A phenylalanine on a strand of the target, with acidic side chains on either side, gave this site its character: a greasy ring to lean on, with negative charge close by. The target was the lipoyl-binding domain of the glycine cleavage system H protein from Carboxydothermus hydrogenoformans, and the binder was a helical minibinder of 84 residues.

Here is the target's sequence: IGIIGITDFAQKSLGDIVFIELPGVGDEISAGDSFGVVESVKAASDLYAPVSGKVVEVNEEVIESPQLVNEDPYGKGWMIKVE

And here is the starting binder: SRRALEAAEREFRDEGGAINRQIAKYKAERRRLGAGDTARVDLKIRNLKRLQRDLLAQAEPLARLSPDFGRAHRRVAREFEALQ

The two are predicted to dock like this:
Amino acid sequence: IGIIGITDFAQKSLGDIVFIELPGVGDEISAGDSFGVVESVKAASDLYAPVSGKVVEVNEEVIESPQLVNEDPYGKGWMIKVE
Amino acid sequence: SRRALEAAEREFRDEGGAINRQIAKYKAERRRLGAGDTARVDLKIRNLKRLQRDLLAQAEPLARLSPDFGRAHRRVAREFEALQ
């Protein structure tokens, strides 16, 4: 199980995040491909997969409350789990 | 220090302006969608309005330290209210 999110450095570079779009459970992702989108007050960016796999869990809490990525990028700010 | 407080005031004003520009952009997009699906735009606007409240609350203690910052804080609060 791989847990995918963005780094503290990346969230600081983006600024305040207001919208996140993620794949669904069961979707296949490939390393290097975009798996979603993040939008901040100042920028929008694709989210790129660091590994290939099948999505087994999506963090619905960050979709509802994107600021969790800014507040706790390594804890509550996780995005997807893949196997 | 005074220099740090002045920098914080500038950052506060800049962030307030950026949030307002994004709200205006998404309100315009919402109008263009009309009766269409506005769920994504509404979510973005809701999150931006939360950022407005957070910005005002975060800056309030610093705004009490200087009359200039206090005036800026009240002005930004009025601008946010006008965008409701």
């Amino acid at each position: 199980i791989g847990i995918i999110g963005i780094t503290d450095f990346a969230q600081k570079s983006l600024g305040d995040i207001v919208f996140i779009e993620l794949p669904g459970v069961g979707d296949e992702i490939s390393a290097g491909d975009s798996f979603g989108v993040v939008e901040s007050v100042k920028a929008a960016s694709d989210l790129y997969a660091p590994v290939s796999g099948k999505v087994v869990e999506v963090n619905e809490e960050v979709i509802e409350s994107p600021q969790l990525v800014n507040e706790d990028p390594y804890g509550k700010g996780w995005m997807i789990k893949v196997e | 220090s005074r220099r740090a407080l002045e920098a914080a005031e500038r950052e506060f004003r800049d962030e307030g302006g950026a949030i307002n520009r994004q709200i205006a952009k998404y309100k315009a997009e919402r109008r263009r969608l009309g009766a269409g699906d506005t769920a994504r735009v509404d979510l973005k606007i809701r999150n931006l309005k939360r950022l407005q409240r957070d910005l005002l609350a975060q800056a309030e203690p610093l705004a009490r330290l200087s009359p200039d910052f206090g005036r800026a804080h009240r002005r930004v609060a009025r601008e946010f209210e006008a965008l409701q």

Every structure and binding effect you will meet came from computation, and none from measurement.

That phenylalanine was Phe19. The binder's second helix lay across it and its neighbor Val18, reaching out to the target's Glu21, Glu39, Glu64 and Gln67. The binder's first helix faced the target's Asp16, Glu39 and Val41. Each design was made from the best one so far, which I'll call the parent, and was compared with it.

## Tyrosine at 51

Following Leu51Tyr, the target was predicted to be bound far worse than by the parent. The binder's Leu51, on the second helix, had rested against Asp16 in a target loop. With tyrosine there, the binder could not be placed reliably, so we had no new contacts to inspect. A long, rigid ring with a polar tip may have been too much for that spot.

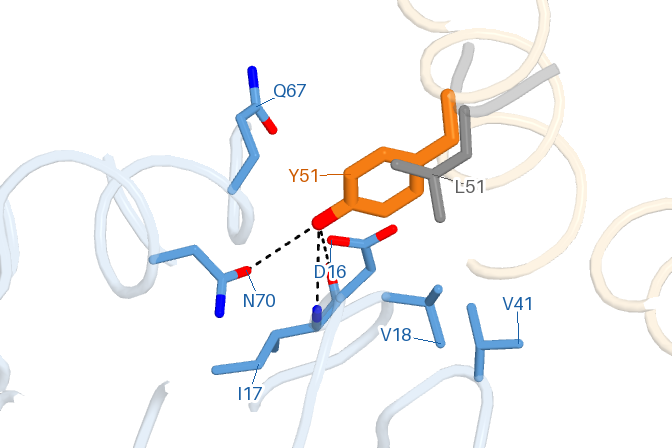
Leu51Tyr near the target's Asp16, Ile17, Val18 and Val41, with the old side chain gray, the new one orange and target residues blue. Each close-up shows one of several predicted models, with close polar atoms joined by dashes; the text follows the consensus of the predictions, so the two can differ.

## Positions 18, 46 and 48

The binder with Ala18Phe/Arg46Gln/Leu48Phe badly underperformed the parent in the prediction, and its position was uncertain. Its Ala18 had only grazed the target's Val41, Leu48 had touched Val18, and Arg46 had held Glu64 by a salt bridge and a backbone hydrogen bond. Added bulk or lost charge could each have hurt.

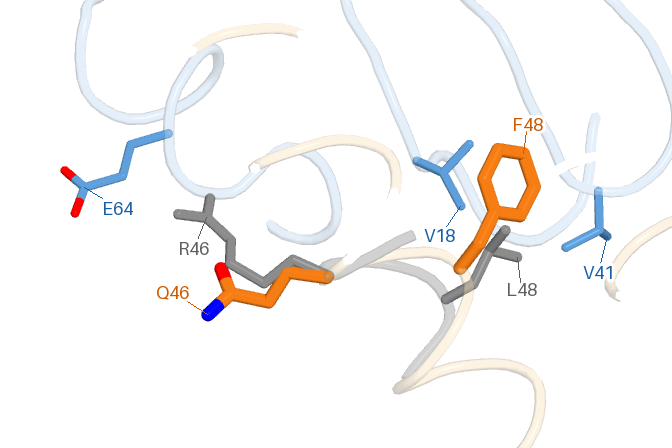
Leu48Phe and Arg46Gln with the target's Val18, Val41 and Glu64.

## Positions 19, 25 and 50

Predicted binding strength for Ile19Met/Lys25His/Arg50Pro was far lower than for the parent, with no dependable arrangement of the complex. The binder's Ile19 had touched the target's Val41, Lys25 had no regular partner, and Arg50 had hydrogen-bonded to Gln67. Proline was my suspect, since it cannot donate that bond and tends to break helices, but it was not tested alone.

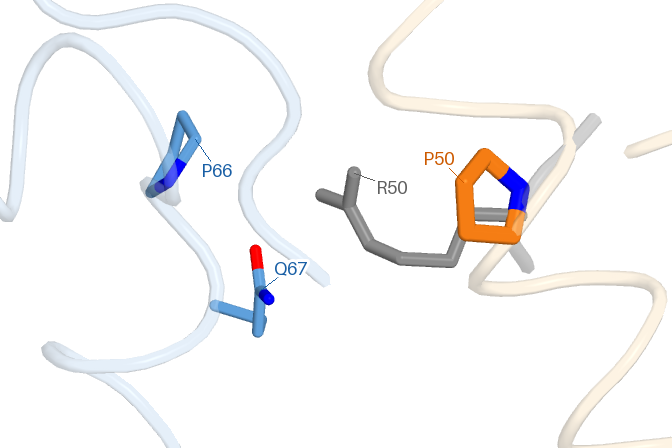
Arg50Pro, laid onto the parent's pose, beside the target's Pro66 and Gln67.

## Glycine at 51

The modelled grip of the Leu51Gly variant loosened greatly, and it found no convincing seat on the target. Glycine removed the side chain that had met the target's Asp16, and it also makes helices floppier. Taken with the tyrosine, this suggested that position 51 was sensitive to size in both directions.

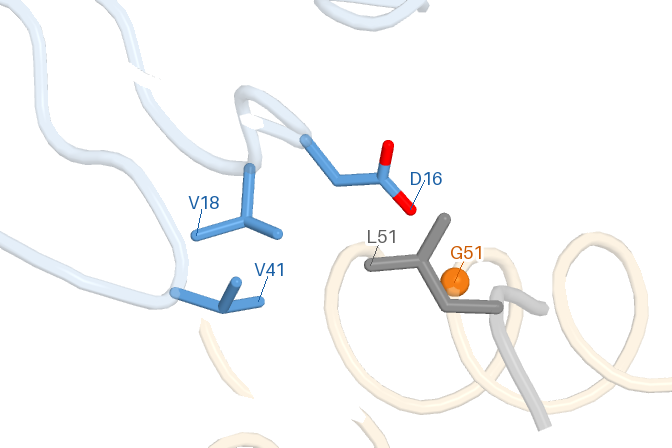
Leu51Gly with the target's Asp16, Val18 and Val41.

## Positions 44, 46 and 48

After Lys44Leu/Arg46Ala/Leu48Ile, the target was expected to be bound far more weakly, and the binder's placement was unresolved. Notice what Lys44 had been doing: it lay along the target's Phe19 and formed a salt bridge with Glu39. Leucine could not supply that charge, nor could alanine pair with Glu64. Losing those bridges was a plausible cause, although isoleucine also changed the shape facing Val18.

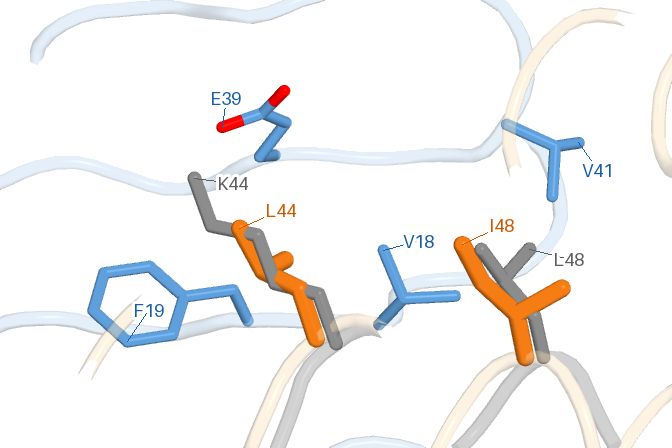
Lys44Leu and Leu48Ile with the target's Val18, Phe19, Glu39 and Val41.

## Positions 25, 40 and 50

The binder carrying Lys25Arg/Arg40Glu/Arg50Gln fell far short of the parent in the calculation, again without a trustworthy complex. Its Arg40 had covered the target's Phe19 and paired with Glu21, so glutamate there would have set acid against acid. That was a likely penalty, but Arg50, the partner of the target's Gln67, was shortened and neutralized at the same time.

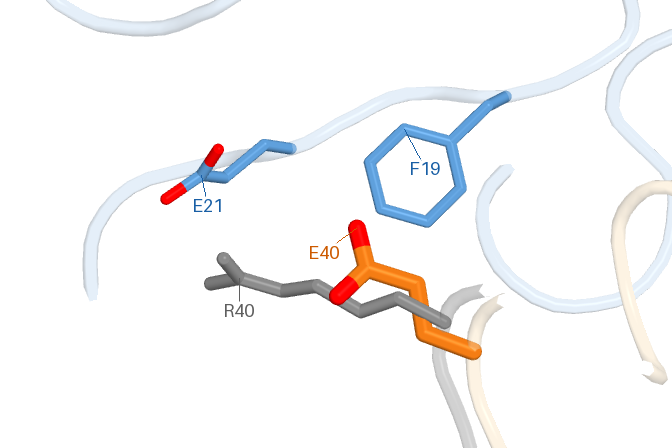
Arg40Glu with the target's Phe19 and Glu21.

## Positions 48 and 51

Computed binding strength for Leu48Val/Leu51Phe was lower than for the parent. Val48 still touched the target's Val18, and Phe51 spread beyond Asp16 to Ile17, Val18 and Gln67. The binder's Gln22 and Tyr26 picked up contacts too. Those gains did not explain the outcome, a useful reminder that touching more of a target need not mean fitting it better.

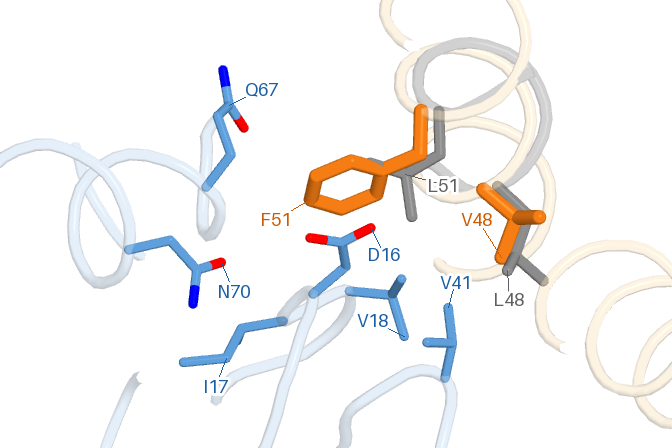
Leu51Phe and Leu48Val with the target's Asp16, Ile17, Val18, Val41 and Gln67.

## Leucine at 22

The predicted grip of the Gln22Leu variant tightened. On the binder's first helix, glutamine had leaned against the target's Val41, and leucine did the same. Valine's side chain offers an amide nothing to hydrogen-bond with, so a hydrocarbon neighbor probably suited it better. The gain came even though the binder's Lys44 no longer nestled against Glu39, keeping just the salt bridge. This design became the parent.

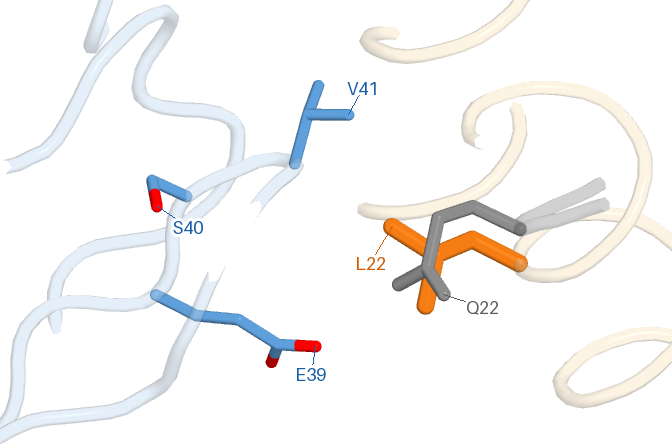
Gln22Leu with the target's Glu39, Ser40 and Val41.

## Positions 15 and 76

Following Glu15Arg/Val76Met, the target was predicted to be bound better than by the parent. The binder's Glu15 had sat close to the target's Asp16, negative beside negative, and arginine turned that encounter into a salt bridge. Position 76, on the third helix, stayed clear of the target as either residue. The charge reversal was the natural explanation, though it was not isolated, and both replacements were carried forward.

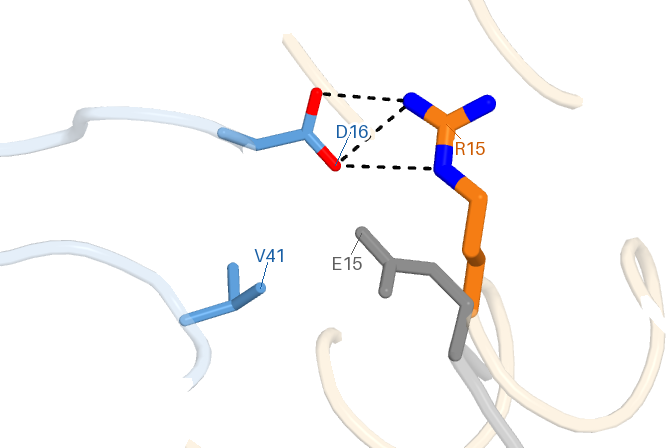
Glu15Arg with the target's Asp16 and Val41.

## Positions 46 and 51

The binder with Arg46Leu/Leu51Asn was computed to trail the parent by a wide margin, and it could not be positioned with confidence. Leucine gave up the charge that had paired with the target's Glu64, while asparagine put a shorter, polar group where Leu51 had met Asp16. Either could have been responsible.

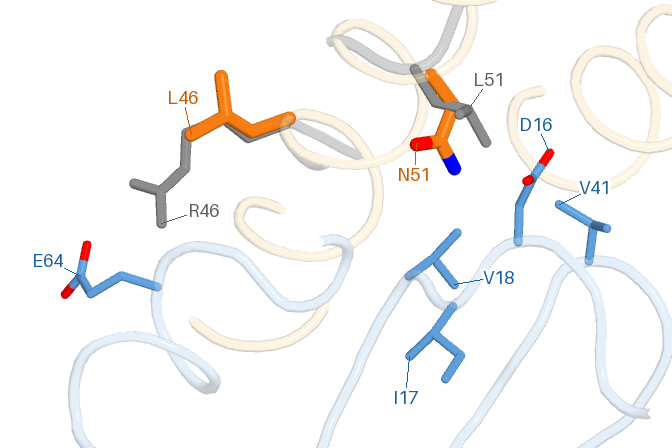
Leu51Asn and Arg46Leu with the target's Asp16, Val18, Val41 and Glu64.

## Positions 26 and 46

Binding strength for Tyr26Lys/Arg46Tyr seemed lower than for the parent in the model. At binder position 26, a hydrogen bond to the target's Glu39 became a salt bridge. At 46, the bridge to Glu64 vanished and tyrosine found no lasting partner. Perhaps another positive charge at Glu39, already served by the binder's Lys44, was poor compensation for giving up the bridge to Glu64.

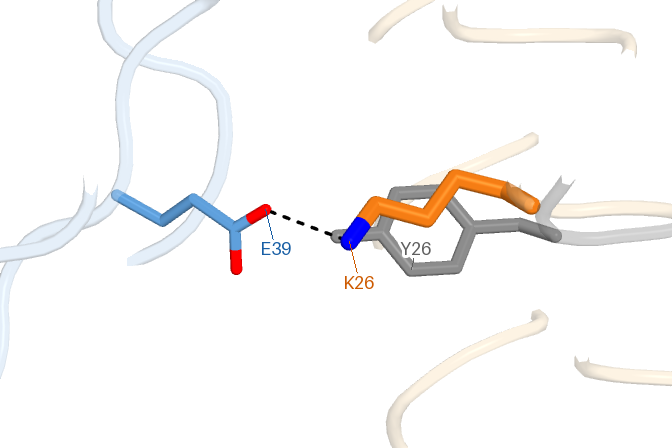
Tyr26Lys with the target's Glu39.

## Positions 11, 23 and 73

The modelled grip of the Glu11Asp/Ile23Tyr/His73Arg variant tightened. None of these binder positions touched the target consistently, before or after. Elsewhere, the binder's Ala18 settled against Val41, and its Tyr26 against Glu39. The replacements may have adjusted how the first helix sat, but the contacts could not say which mattered. All three went into the new parent.

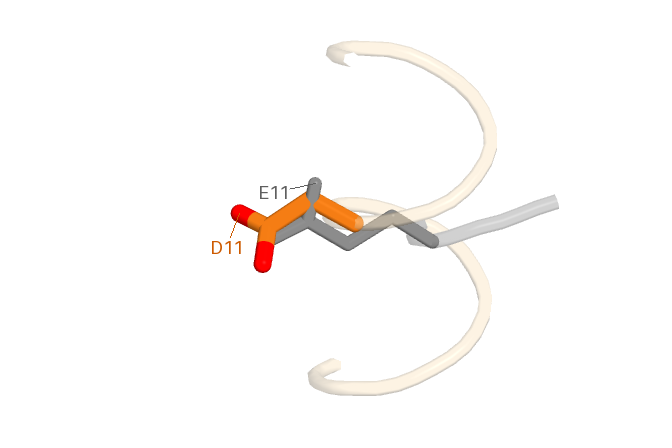
Glu11Asp, with no target residue near enough to be drawn.

## Positions 48 and 51 again

After Leu48Phe/Leu51Val, the target was expected to be bound far worse than by the parent. Phe48 kept the contact with the target's Val18, and Val51 touched both Asp16 and Val18. The target's Val41 traded the binder's Ala18 for Ile19. Such modest shifts hardly accounted for so large a drop, though a bulky ring near a smaller, branched residue may have fitted poorly.

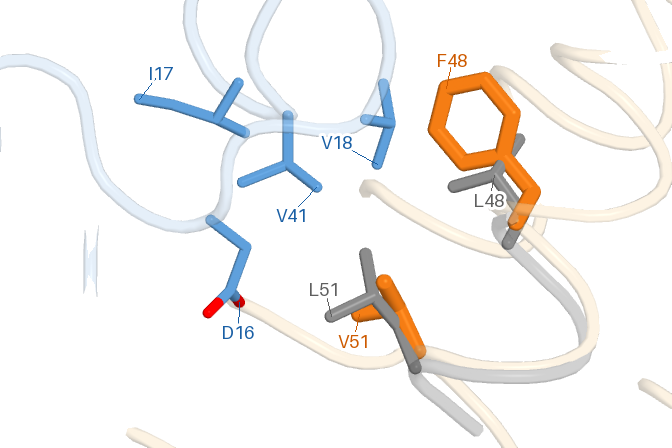
Leu51Val and Leu48Phe with the target's Asp16, Ile17, Val18 and Val41.

## Positions 15 and 48

The binder with Arg15Tyr/Leu48Met underperformed the parent in the prediction. Tyr15 replaced the salt bridge to the target's Asp16 with a hydrogen bond and also reached Val41, which again met the binder's Ile19 instead of Ala18. Met48 stayed on Val18. The lost charge may have cost something, but so might exchanging leucine for a more flexible chain.

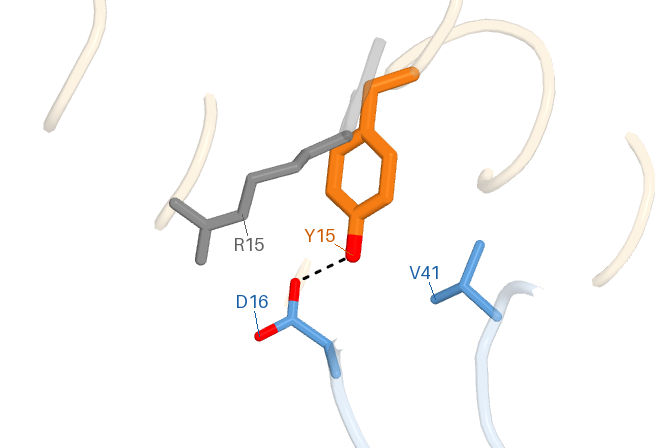
Arg15Tyr with the target's Asp16 and Val41.

## Positions 48 and 50

Predicted binding strength for Leu48Trp/Arg50Gln was lower than for the parent. For all its size, tryptophan merely brushed the target's Val18. Arg50 had by now been hydrogen-bonding to both Gln67 and the backbone of Glu64, and the shorter glutamine held neither. The binder's Lys25 gained a salt bridge to Glu39 and its Tyr26 reached Val18, but these apparently did not cover the losses.

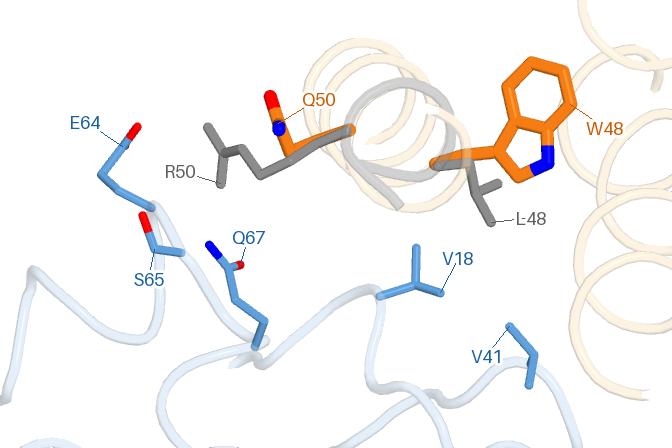
Arg50Gln and Leu48Trp with the target's Val18, Val41, Glu64 and Gln67.

## Positions 43, 46 and 47

The computed grip of the Leu43Phe/Arg46Lys/Asn47Asp variant loosened sharply, leaving no reliable model of the complex. The binder's Asn47 had sat between the target's Val18 and Pro66, hydrogen-bonding to the Val18 backbone. Aspartate would have put a negative charge in that sheltered spot and lost the amide donor. Still, the added bulk against Phe19 and the shorter reach toward Glu64 could also have contributed.

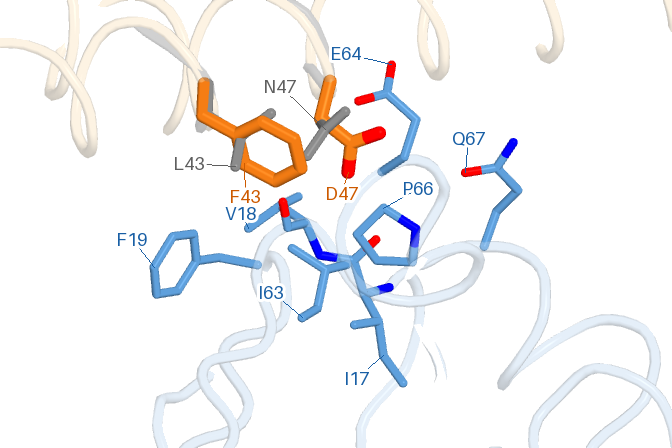
Asn47Asp and Leu43Phe, laid onto the parent's pose, with the target's Val18, Phe19, Glu64 and Pro66.

## Positions 15, 44 and 51

Following Arg15Gln/Lys44Arg/Leu51Ile, the target was predicted to be bound about as well as by the parent. Gln15 lost the bridge to the target's Asp16. Arg44 kept Phe19 and the Glu39 bridge while adding Val18, and Ile51 kept Asp16 while adding Val41. The binder's Tyr26 moved from Glu39 to Val18, and Ile19 took over from Ala18 at Val41. Gains and losses may have cancelled, and the parent stayed.

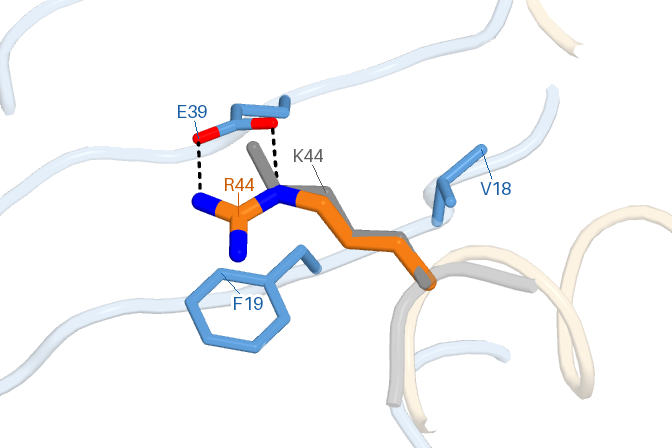
Lys44Arg with the target's Val18, Phe19 and Glu39.

## Tyrosine at 44

The binder with Lys44Tyr was computed to underperform the parent severely. Tyrosine touched the target's Val18, Phe19 and Glu39, but offered Glu39 a hydrogen bond in place of a salt bridge. The binder's Arg40 also lost its bridge to Glu21, and Tyr26 no longer lay against Glu39. Since this replacement came alone and arginine had been tolerated, I inferred that the position needed a flexible, positive side chain.

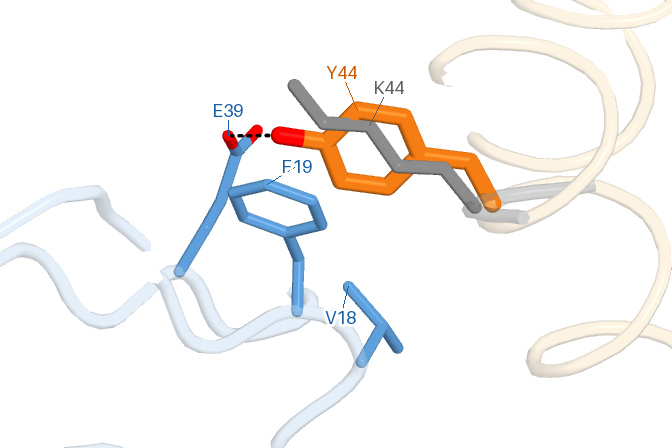
Lys44Tyr with the target's Val18, Phe19 and Glu39.

## What the target asked for

The best design overall carried Glu11Asp/Glu15Arg/Gln22Leu/Ile23Tyr/His73Arg/Val76Met. It was predicted to bind far better than the starting binder, with a confidently modelled interface.

Here is its sequence: SRRALEAAERDFRDRGGAINRLYAKYKAERRRLGAGDTARVDLKIRNLKRLQRDLLAQAEPLARLSPDFGRARRRMAREFEALQ

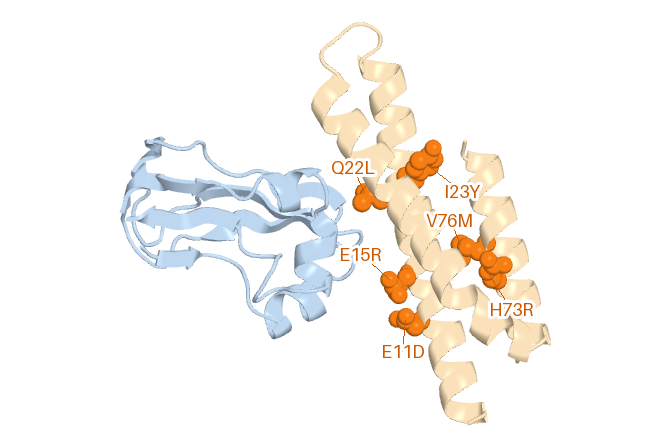
The whole final complex, with the target pale blue, the binder pale orange and the side chains that differ from the start as orange spheres.

So what did the predictions favor? They favored a second helix that met the target's acids with long, positive side chains: Arg40 for Glu21, lysine or perhaps arginine at 44 for Glu39, and Arg46 for Glu64, with Arg50 hydrogen-bonding to Gln67 and the Glu64 backbone. Among these sat Leu43 on Phe19, a neutral Asn47 at the Val18 backbone, Leu48 on Val18, and leucine or possibly isoleucine at 51 beside Asp16. Much of this rested on combined replacements, with the clearest evidence at 44 and 51.

On the first helix, they favored leucine at 22 against the target's Val41, with Ala18 alongside and Tyr26 at Glu39. Arginine at 15 suited Asp16, although a design with glutamine there held level, so that bridge did not look indispensable.

The things to avoid, by these predictions, were acids facing acids, lost positive charge along the second helix, glycine or proline within it, and aromatic rings at 44, 48 or 51. They favored medium-sized aliphatic side chains over the target's hydrophobic patch, with positive charges around its edge.